The target was a cysteine hydrolase.

Target sequence: MSIALILIDIQNDYFKNGKCELFQSEETAENAKKILLFFRKNNLPVIHIQHISTDKTASFFLPNTHGSEINKIVFPLDNEEIITKHTPDSFFETDLQSILEKKNITNLVICGMMSHMCIDTSVRTAKKLRYDITLISDACTTKNLSWNNIEINANTVHQVFMASLQNSFADVKNTDKFLSNYHK

Starting minibinder sequence: MMDLEEFVELAVELMLTPEDALKFYLRLVKDGEVSDGDSPEEAAEFLRRYREARAARERRERR

Modelled complex:
């Protein structure tokens, strides 16, 4: 059973002093780091997804900026793939699927940002492509949303998207449960 | 606010190779997170501390 870690969009603009700071982004990245270190220690494949906006009017993840760099808390190794995407879907017009196929990966562990956008989109596409998915809930986060002048706090947004993805699309579990179960 | 020793410990924790630790340091310099750190001498000092910390961690983790 071949497994890979996919870290989605853990980039500086989502952190303190970034252009789009998310709810508890540093705590989230620390949990992602725990998963990352587990994969590195076990010589398991790691893939980093980096979002770069192609729209010059975009407010964050602009090309060649500090904001678009992968955050130091999950700093990539040279032997880990870094895949650039320009849409919420990590598979759309990227090499992700071909890389996973070449490595014979059938099981994905997914973490990153944002729960309601790139995580949601990428998990649903991965399921459609018939991958088995474990989604690490406390290694994902998002921001407040507004609809019809009603603000929805980030924690509520996050919980709704985890609930929506659970069972039908992914096995949703937190960092500690994943690490405990894998050792069994 | 992280200082140099905290960055060394992070690089060790992240299991960086010496080459990746240098890249990590250079990114910290580019980002202004290391206040003094853009000379070859300072990069060499970071790598020396990194290697020492890595060796110490490996000794603790051996049984």
């Amino acid at each position: 059973m071949s497994i890979a870690l996919i870290l989605i969009d853990i980039q500086n603009d989502y952190f303190k002093n970034g252009k789009c700071e998310l709810f508890q982004s540093e705590e989230t990245a620390e949990n992602a780091k725990k998963i990352l270190l587990f994969f590195r220690k076990n010589n398991l494949p790691v893939i980093h997804i980096q979002h770069i906006s192609t729209d010059k009017t975009a407010s964050f993840f602009l090309p060649n900026t500090h904001g678009s760099e992968i955050n130091k808390i999950v700093f990539p190794l040279d032997n880990e793939e870094i895949i650039t995407k320009h849409t919420p879907d990590s598979f759309f017009e990227t090499d992700l699927q071909s890389i996973l196929e070449k490595k014979n990966i059938t099981n994905l562990v997914i973490c990153g940002m944002m729960s309601h956008m790139c995580i949601d989109t990428s998990v649903r596409t991965a399921k459609k492509l018939r991958y088995d998915i474990t989604l690490i809930s406390d290694a994902c986060t998002t921001k407040n949303l507004s609809w019809n002048n009603i603000e929805i706090n980030a924690n509520t947004v996050h919980q709704v998207f985890m609930a929506s993805l659970q069972n039908s699309f992914a096995d949703v579990k937190n960092t500690d449960k994943f690490l405990s179960n894998y050792h069994k | 606010m992280m200082d140099l020793e905290e960055f060394v410990e992070l690089a060790v924790e992240l299991m960086l190779t010496p080459e990746d630790a240098l890249k990590f340091y250079l990114r910290l310099v580019k980002d202004g997170e290391v206040s003094d750190g853009d000379s070859p001498e300072e990069a060499a000092e970071f790598l020396r501390r990194y290697r020492e910390a890595r060796a110490a961690r490996e000794r603790r983790e051996r049984r």

Nothing was measured experimentally; all structures and binding outcomes were computational predictions.

## Variant 1: D20N

Judged against the starting design, the first incumbent, the D20N variant's predicted hold on the target was far looser. Binder Asp20, in helix 2, had packed against target Leu77 and Asp78 and hydrogen-bonded to the Asp78 backbone. Asparagine yielded no reliable binding pose, suggesting that the carboxylate was valuable despite the like charge nearby.

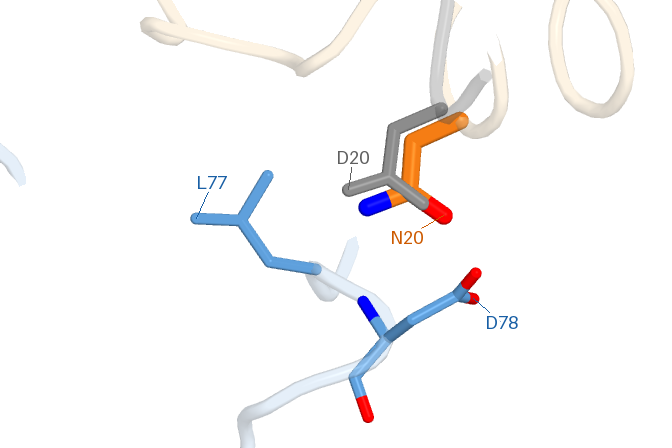
D20N beside target Leu77 and Asp78, with the old side chain gray, the new one orange and target residues blue. Dashes in these pictures mark polar contacts in a single prediction; the discussion ignores those that don't recur across predictions.

## Variant 2: L10V

According to the prediction, L10V bound much worse than the incumbent. Binder Leu10, in helix 1, had rested against target Lys72, whereas the variant could not be placed confidently. The shorter, beta-branched valine may have supported the helix or its packing poorly.

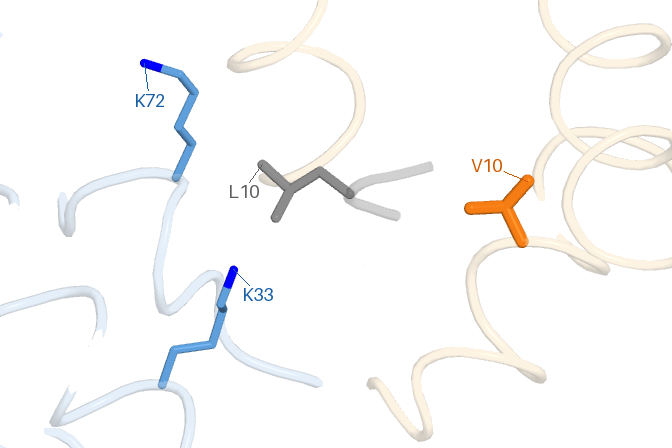
L10V overlaid on the earlier design's pose, with target Lys33 and Lys72.

## Variant 3: D20F

D20F strongly disfavored binding in the model. Phenylalanine offered hydrophobic surface near target Leu77 but could not hydrogen-bond to the target Asp78 backbone, and no dependable pose emerged. Bulk apparently could not replace the carboxylate.

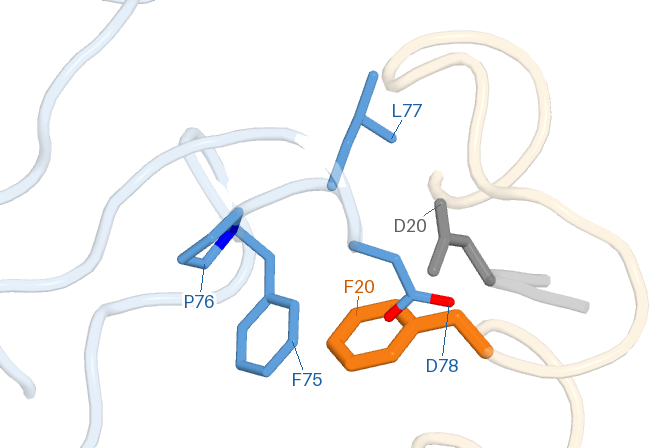
D20F with target Phe75, Pro76, Leu77 and Asp78.

## Variant 4: K23M

As a variant of the incumbent, K23M was a much weaker predicted binder. Binder Lys23, in helix 2, had formed a salt bridge with target Asp78. Methionine, similar in length but neutral, left the pose uncertain, suggesting a need for positive charge or a hydrogen-bond donor.

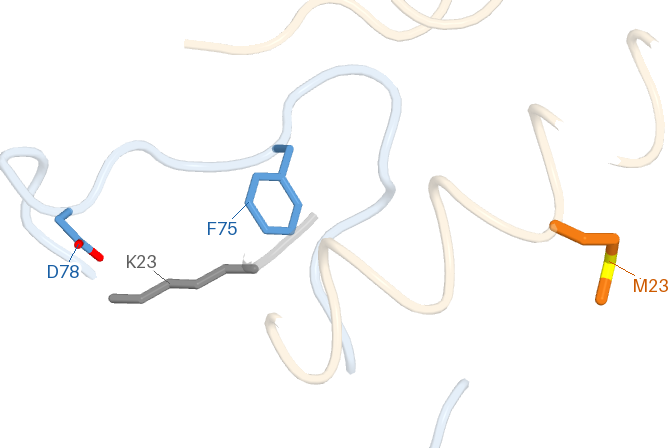
K23M overlaid on the earlier design's pose, with target Phe75 and Asp78.

## Variant 5: L10W

Compared with the incumbent, L10W was predicted to reduce affinity. Tryptophan kept the contact with target Lys72, hydrogen-bonded to its backbone and reached target Ile73. These gains did not explain the decline, although leucine may have fitted the binder's own packing better than either replacement.

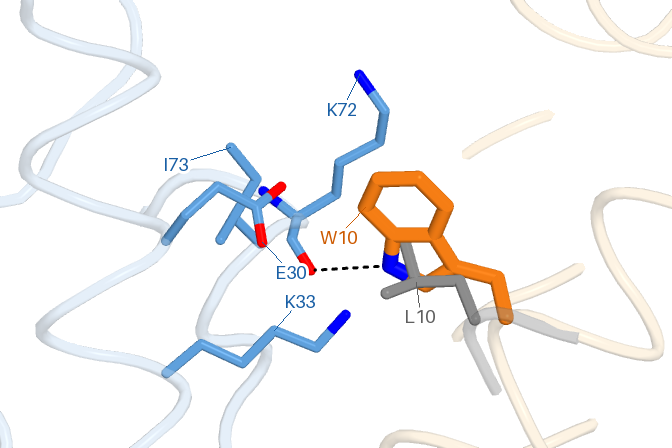
L10W with target Glu30, Lys33, Lys72 and Ile73.

## Variant 6: K23R

For K23R, computed binding improved relative to the incumbent, and the mutation was carried forward. Arginine still touched target Asp78 but exchanged the salt bridge for packing against target Phe75 and a hydrogen bond to the target Pro76 backbone. Binder Asp20 also lost its packing and like-charge proximity to Asp78. Arginine's longer reach and the eased repulsion may both have helped.

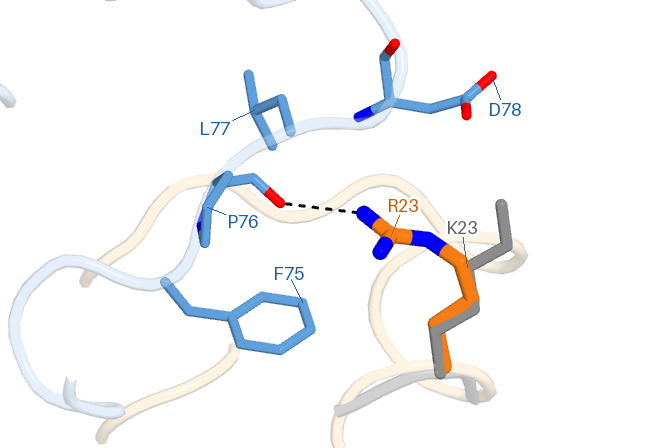
K23R with target Phe75, Pro76, Leu77 and Asp78.

## Variant 7: E33L

Against the new incumbent, the E33L variant's modelled grip was far looser. Binder Glu33, in a loop, had packed against target Lys72 and formed a salt bridge with it. Leucine gave no trustworthy pose, implying that nonpolar contact could not substitute for the charge pair.

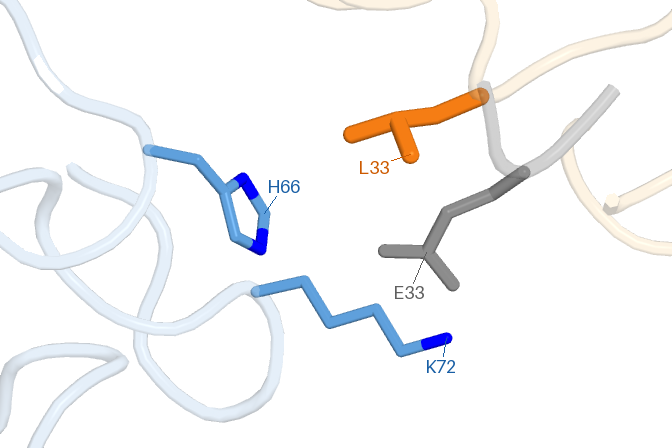
E33L with target His66 and Lys72.

## Variant 8: D38G

The prediction had D38G binding better than the incumbent, so it was retained alongside K23R. Neither residue at this binder loop position contacted the target consistently, and binder Leu10 lost its contact with target Lys72. The contacts did not explain the gain; altered loop flexibility or charge may have contributed.

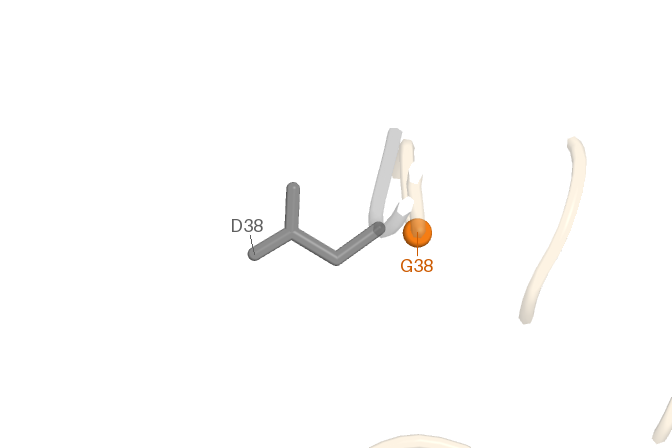
D38G, with no target residue near enough to be drawn.

## Variant 9: R27Y

R27Y, in binder helix 2, heavily disfavored predicted binding. Like arginine, tyrosine packed against target Glu69 and Phe75 and hydrogen-bonded to the target Ile70 backbone. It added a hydrogen bond to target Asn12 and contact with target Lys72, against which binder Glu33 stopped packing. Losing arginine's salt bridge to Glu69 probably outweighed the additions.

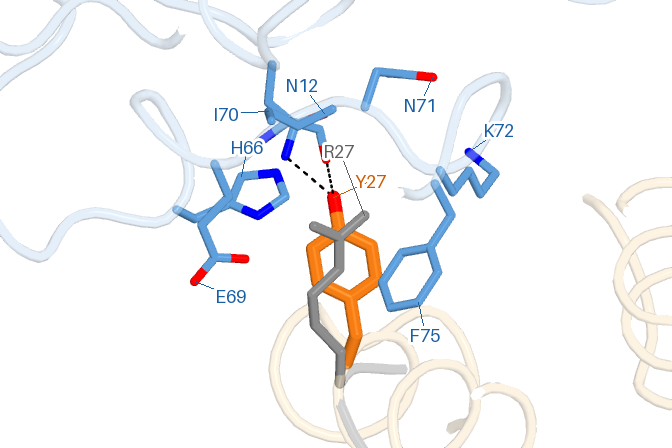
R27Y among target residues including Asn12, Glu69, Ile70, Lys72 and Phe75.

## Variant 10: V34A

V34A made the incumbent a weaker predicted binder. Neither side chain at this loop position steadily touched the target, yet packing on target Lys72 shifted from binder Phe7 and Glu33 to binder Met2, Leu10 and Leu28. Valine may have helped position its neighbors.

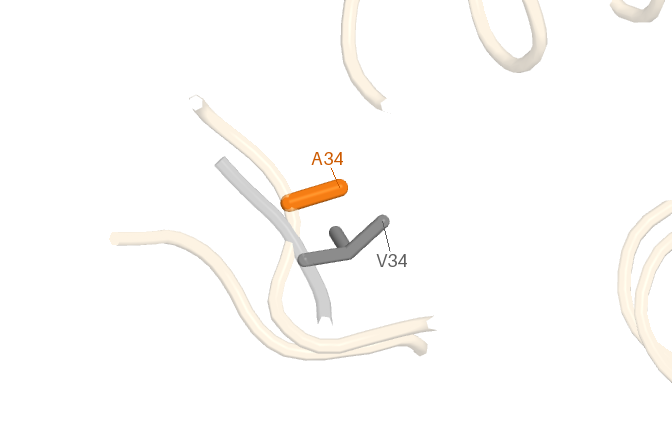
V34A, with no target residue within drawing range.

## Variant 11: F24L

Relative to the incumbent, F24L was predicted to reduce affinity sharply. In binder helix 2, leucine preserved phenylalanine's contact with target Phe75 and also touched target Lys72, where binder Met2 and Leu10 replaced Phe7 and Glu33 as packing partners. Binder Asp20 again approached the like charge of target Asp78. The aromatic ring may therefore have organized the surrounding interface.

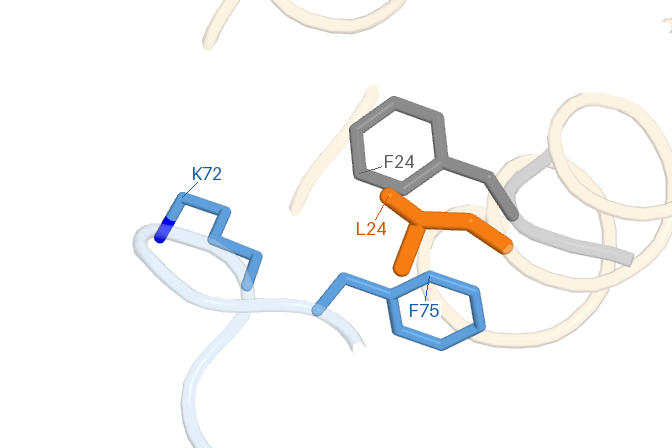
F24L with target Lys72 and Phe75.

## Variant 12: D31Q

For D31Q, computed binding weakened relative to the incumbent. Binder Asp31, in helix 2, had touched and hydrogen-bonded to target His66 while lying near the negative target Glu69. Glutamine packed against both but lost the hydrogen bond, and packing on target Lys72 passed from binder Glu33 to Leu10. The longer side chain may have disturbed the adjacent binder loop.

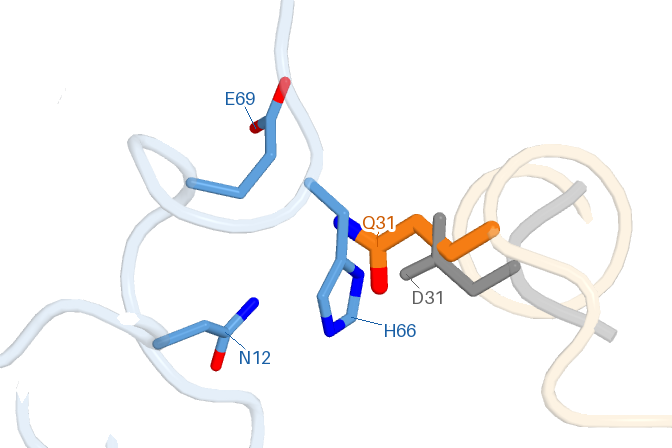
D31Q with target Asn12, His66 and Glu69.

## Variant 13: L14R

Judged against the incumbent, L14R had a far looser predicted hold. Binder Leu14, in helix 1, had nestled against target Lys33 and Ile73, its backbone hydrogen-bonded to target Arg40. The variant had no well-defined pose, plausibly because arginine brought positive charge into a nonpolar contact flanked by basic residues.

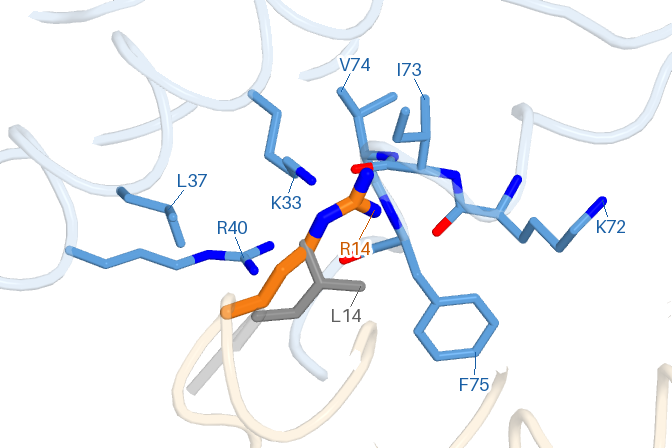
L14R overlaid on the earlier design's pose, with target residues including Lys33, Leu37, Arg40 and Ile73.

## Variant 14: D31S

According to the prediction, D31S bound about as well as the incumbent, and it was not adopted. Serine touched target His66 without the hydrogen bond and removed the like charge near target Glu69. Binder Leu10 regained contact with target Lys72, while binder Glu33 kept its packing. The hydrogen bond thus appeared dispensable, or offset by reduced repulsion, when the side chain stayed small.

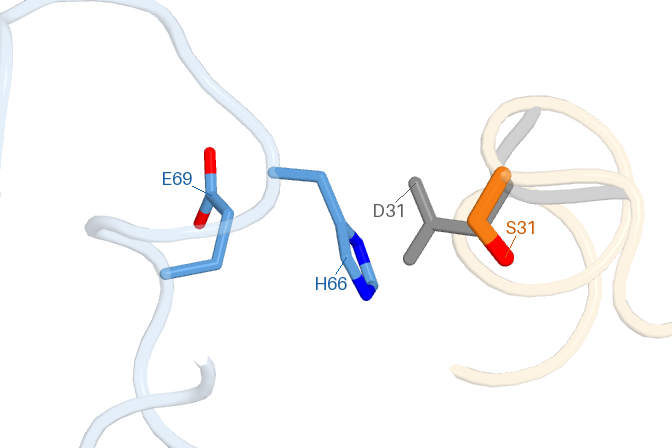
D31S with target His66 and Glu69.

## Variant 15: L28T

L28T, in binder helix 2, strongly disfavored modelled binding. Leucine had only grazed target Lys72, and threonine made no persistent target contact. Binder Glu13 and Glu33 stopped packing against target Lys33 and Lys72, respectively, while binder Met2 and Leu10 gained contact with Lys72. Polar, beta-branched threonine may have unsettled the binder's core.

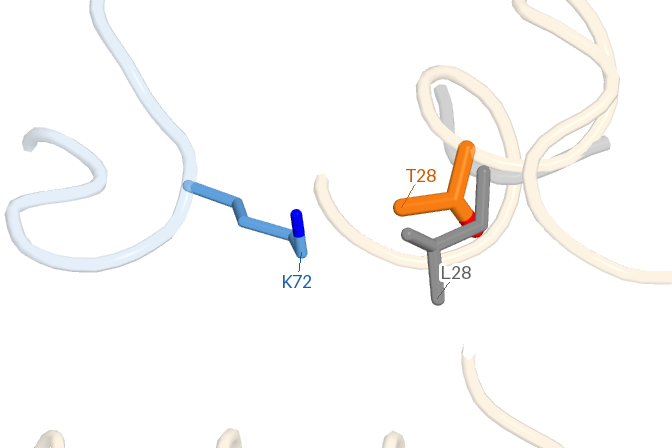
L28T with target Lys72.

## Variant 16: D20V

As a variant of the incumbent, D20V was a far weaker predicted binder. Binder Asp20 had still touched target Leu77 and hydrogen-bonded to the target Asp78 backbone. Valine, like asparagine and phenylalanine, left the complex without a reliable pose, again pointing to a need for the carboxylate.

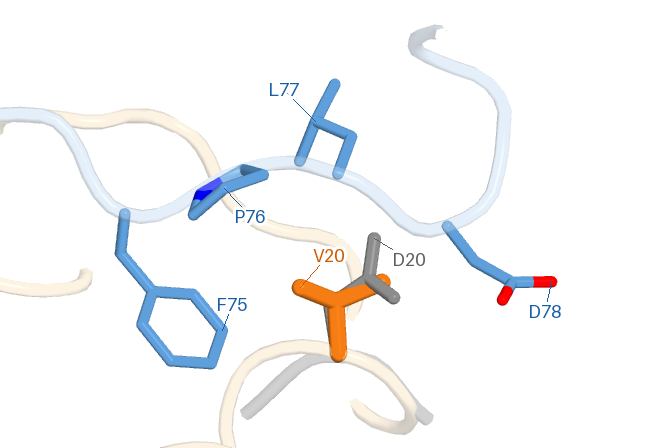
D20V overlaid on the earlier design's pose, with target Phe75, Pro76, Leu77 and Asp78.

## Final design and target preferences

The best design carried K23R and D38G. Its interface was modelled confidently, and it was predicted to bind better than the starting design.

Final sequence: MMDLEEFVELAVELMLTPEDALRFYLRLVKDGEVSDGGSPEEAAEFLRRYREARAARERRERR

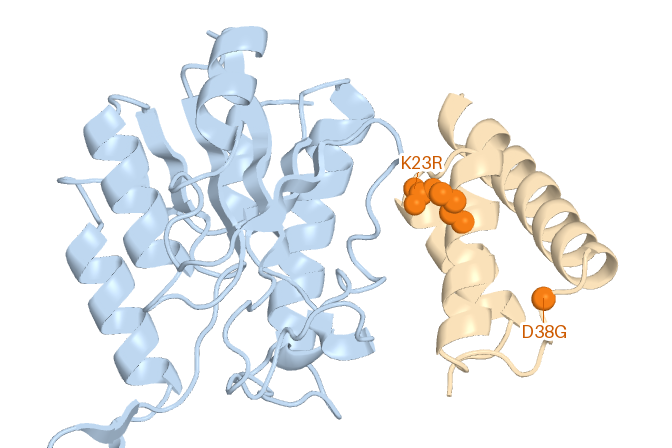
The final complex, with the target pale blue, the binder pale orange and side chains differing from the start as orange spheres.

The predictions favored nonpolar packing on target Phe75 from binder Leu16 and an aromatic Phe24, with binder Leu14 against target Lys33 and Ile73. Around this patch, they favored charged binder residues: Asp20 and Arg23 bonding to the target backbone at Asp78 and Pro76, Arg27 pairing with target Glu69, and Glu33 pairing with target Lys72. Binder Phe7, Glu13, Met15 and Lys30 also made contacts but, like Leu16, were never varied.

Elsewhere in the binder, the predictions favored a small polar residue at position 31, glycine at 38, and keeping Leu10, Leu28 and Val34, probably as structural support. They argued against neutralizing binder positions 20, 23, 27 or 33, placing arginine at 14, shrinking the supporting hydrophobic residues, or adding bulky aromatics at 10 or 27 merely to gain contacts.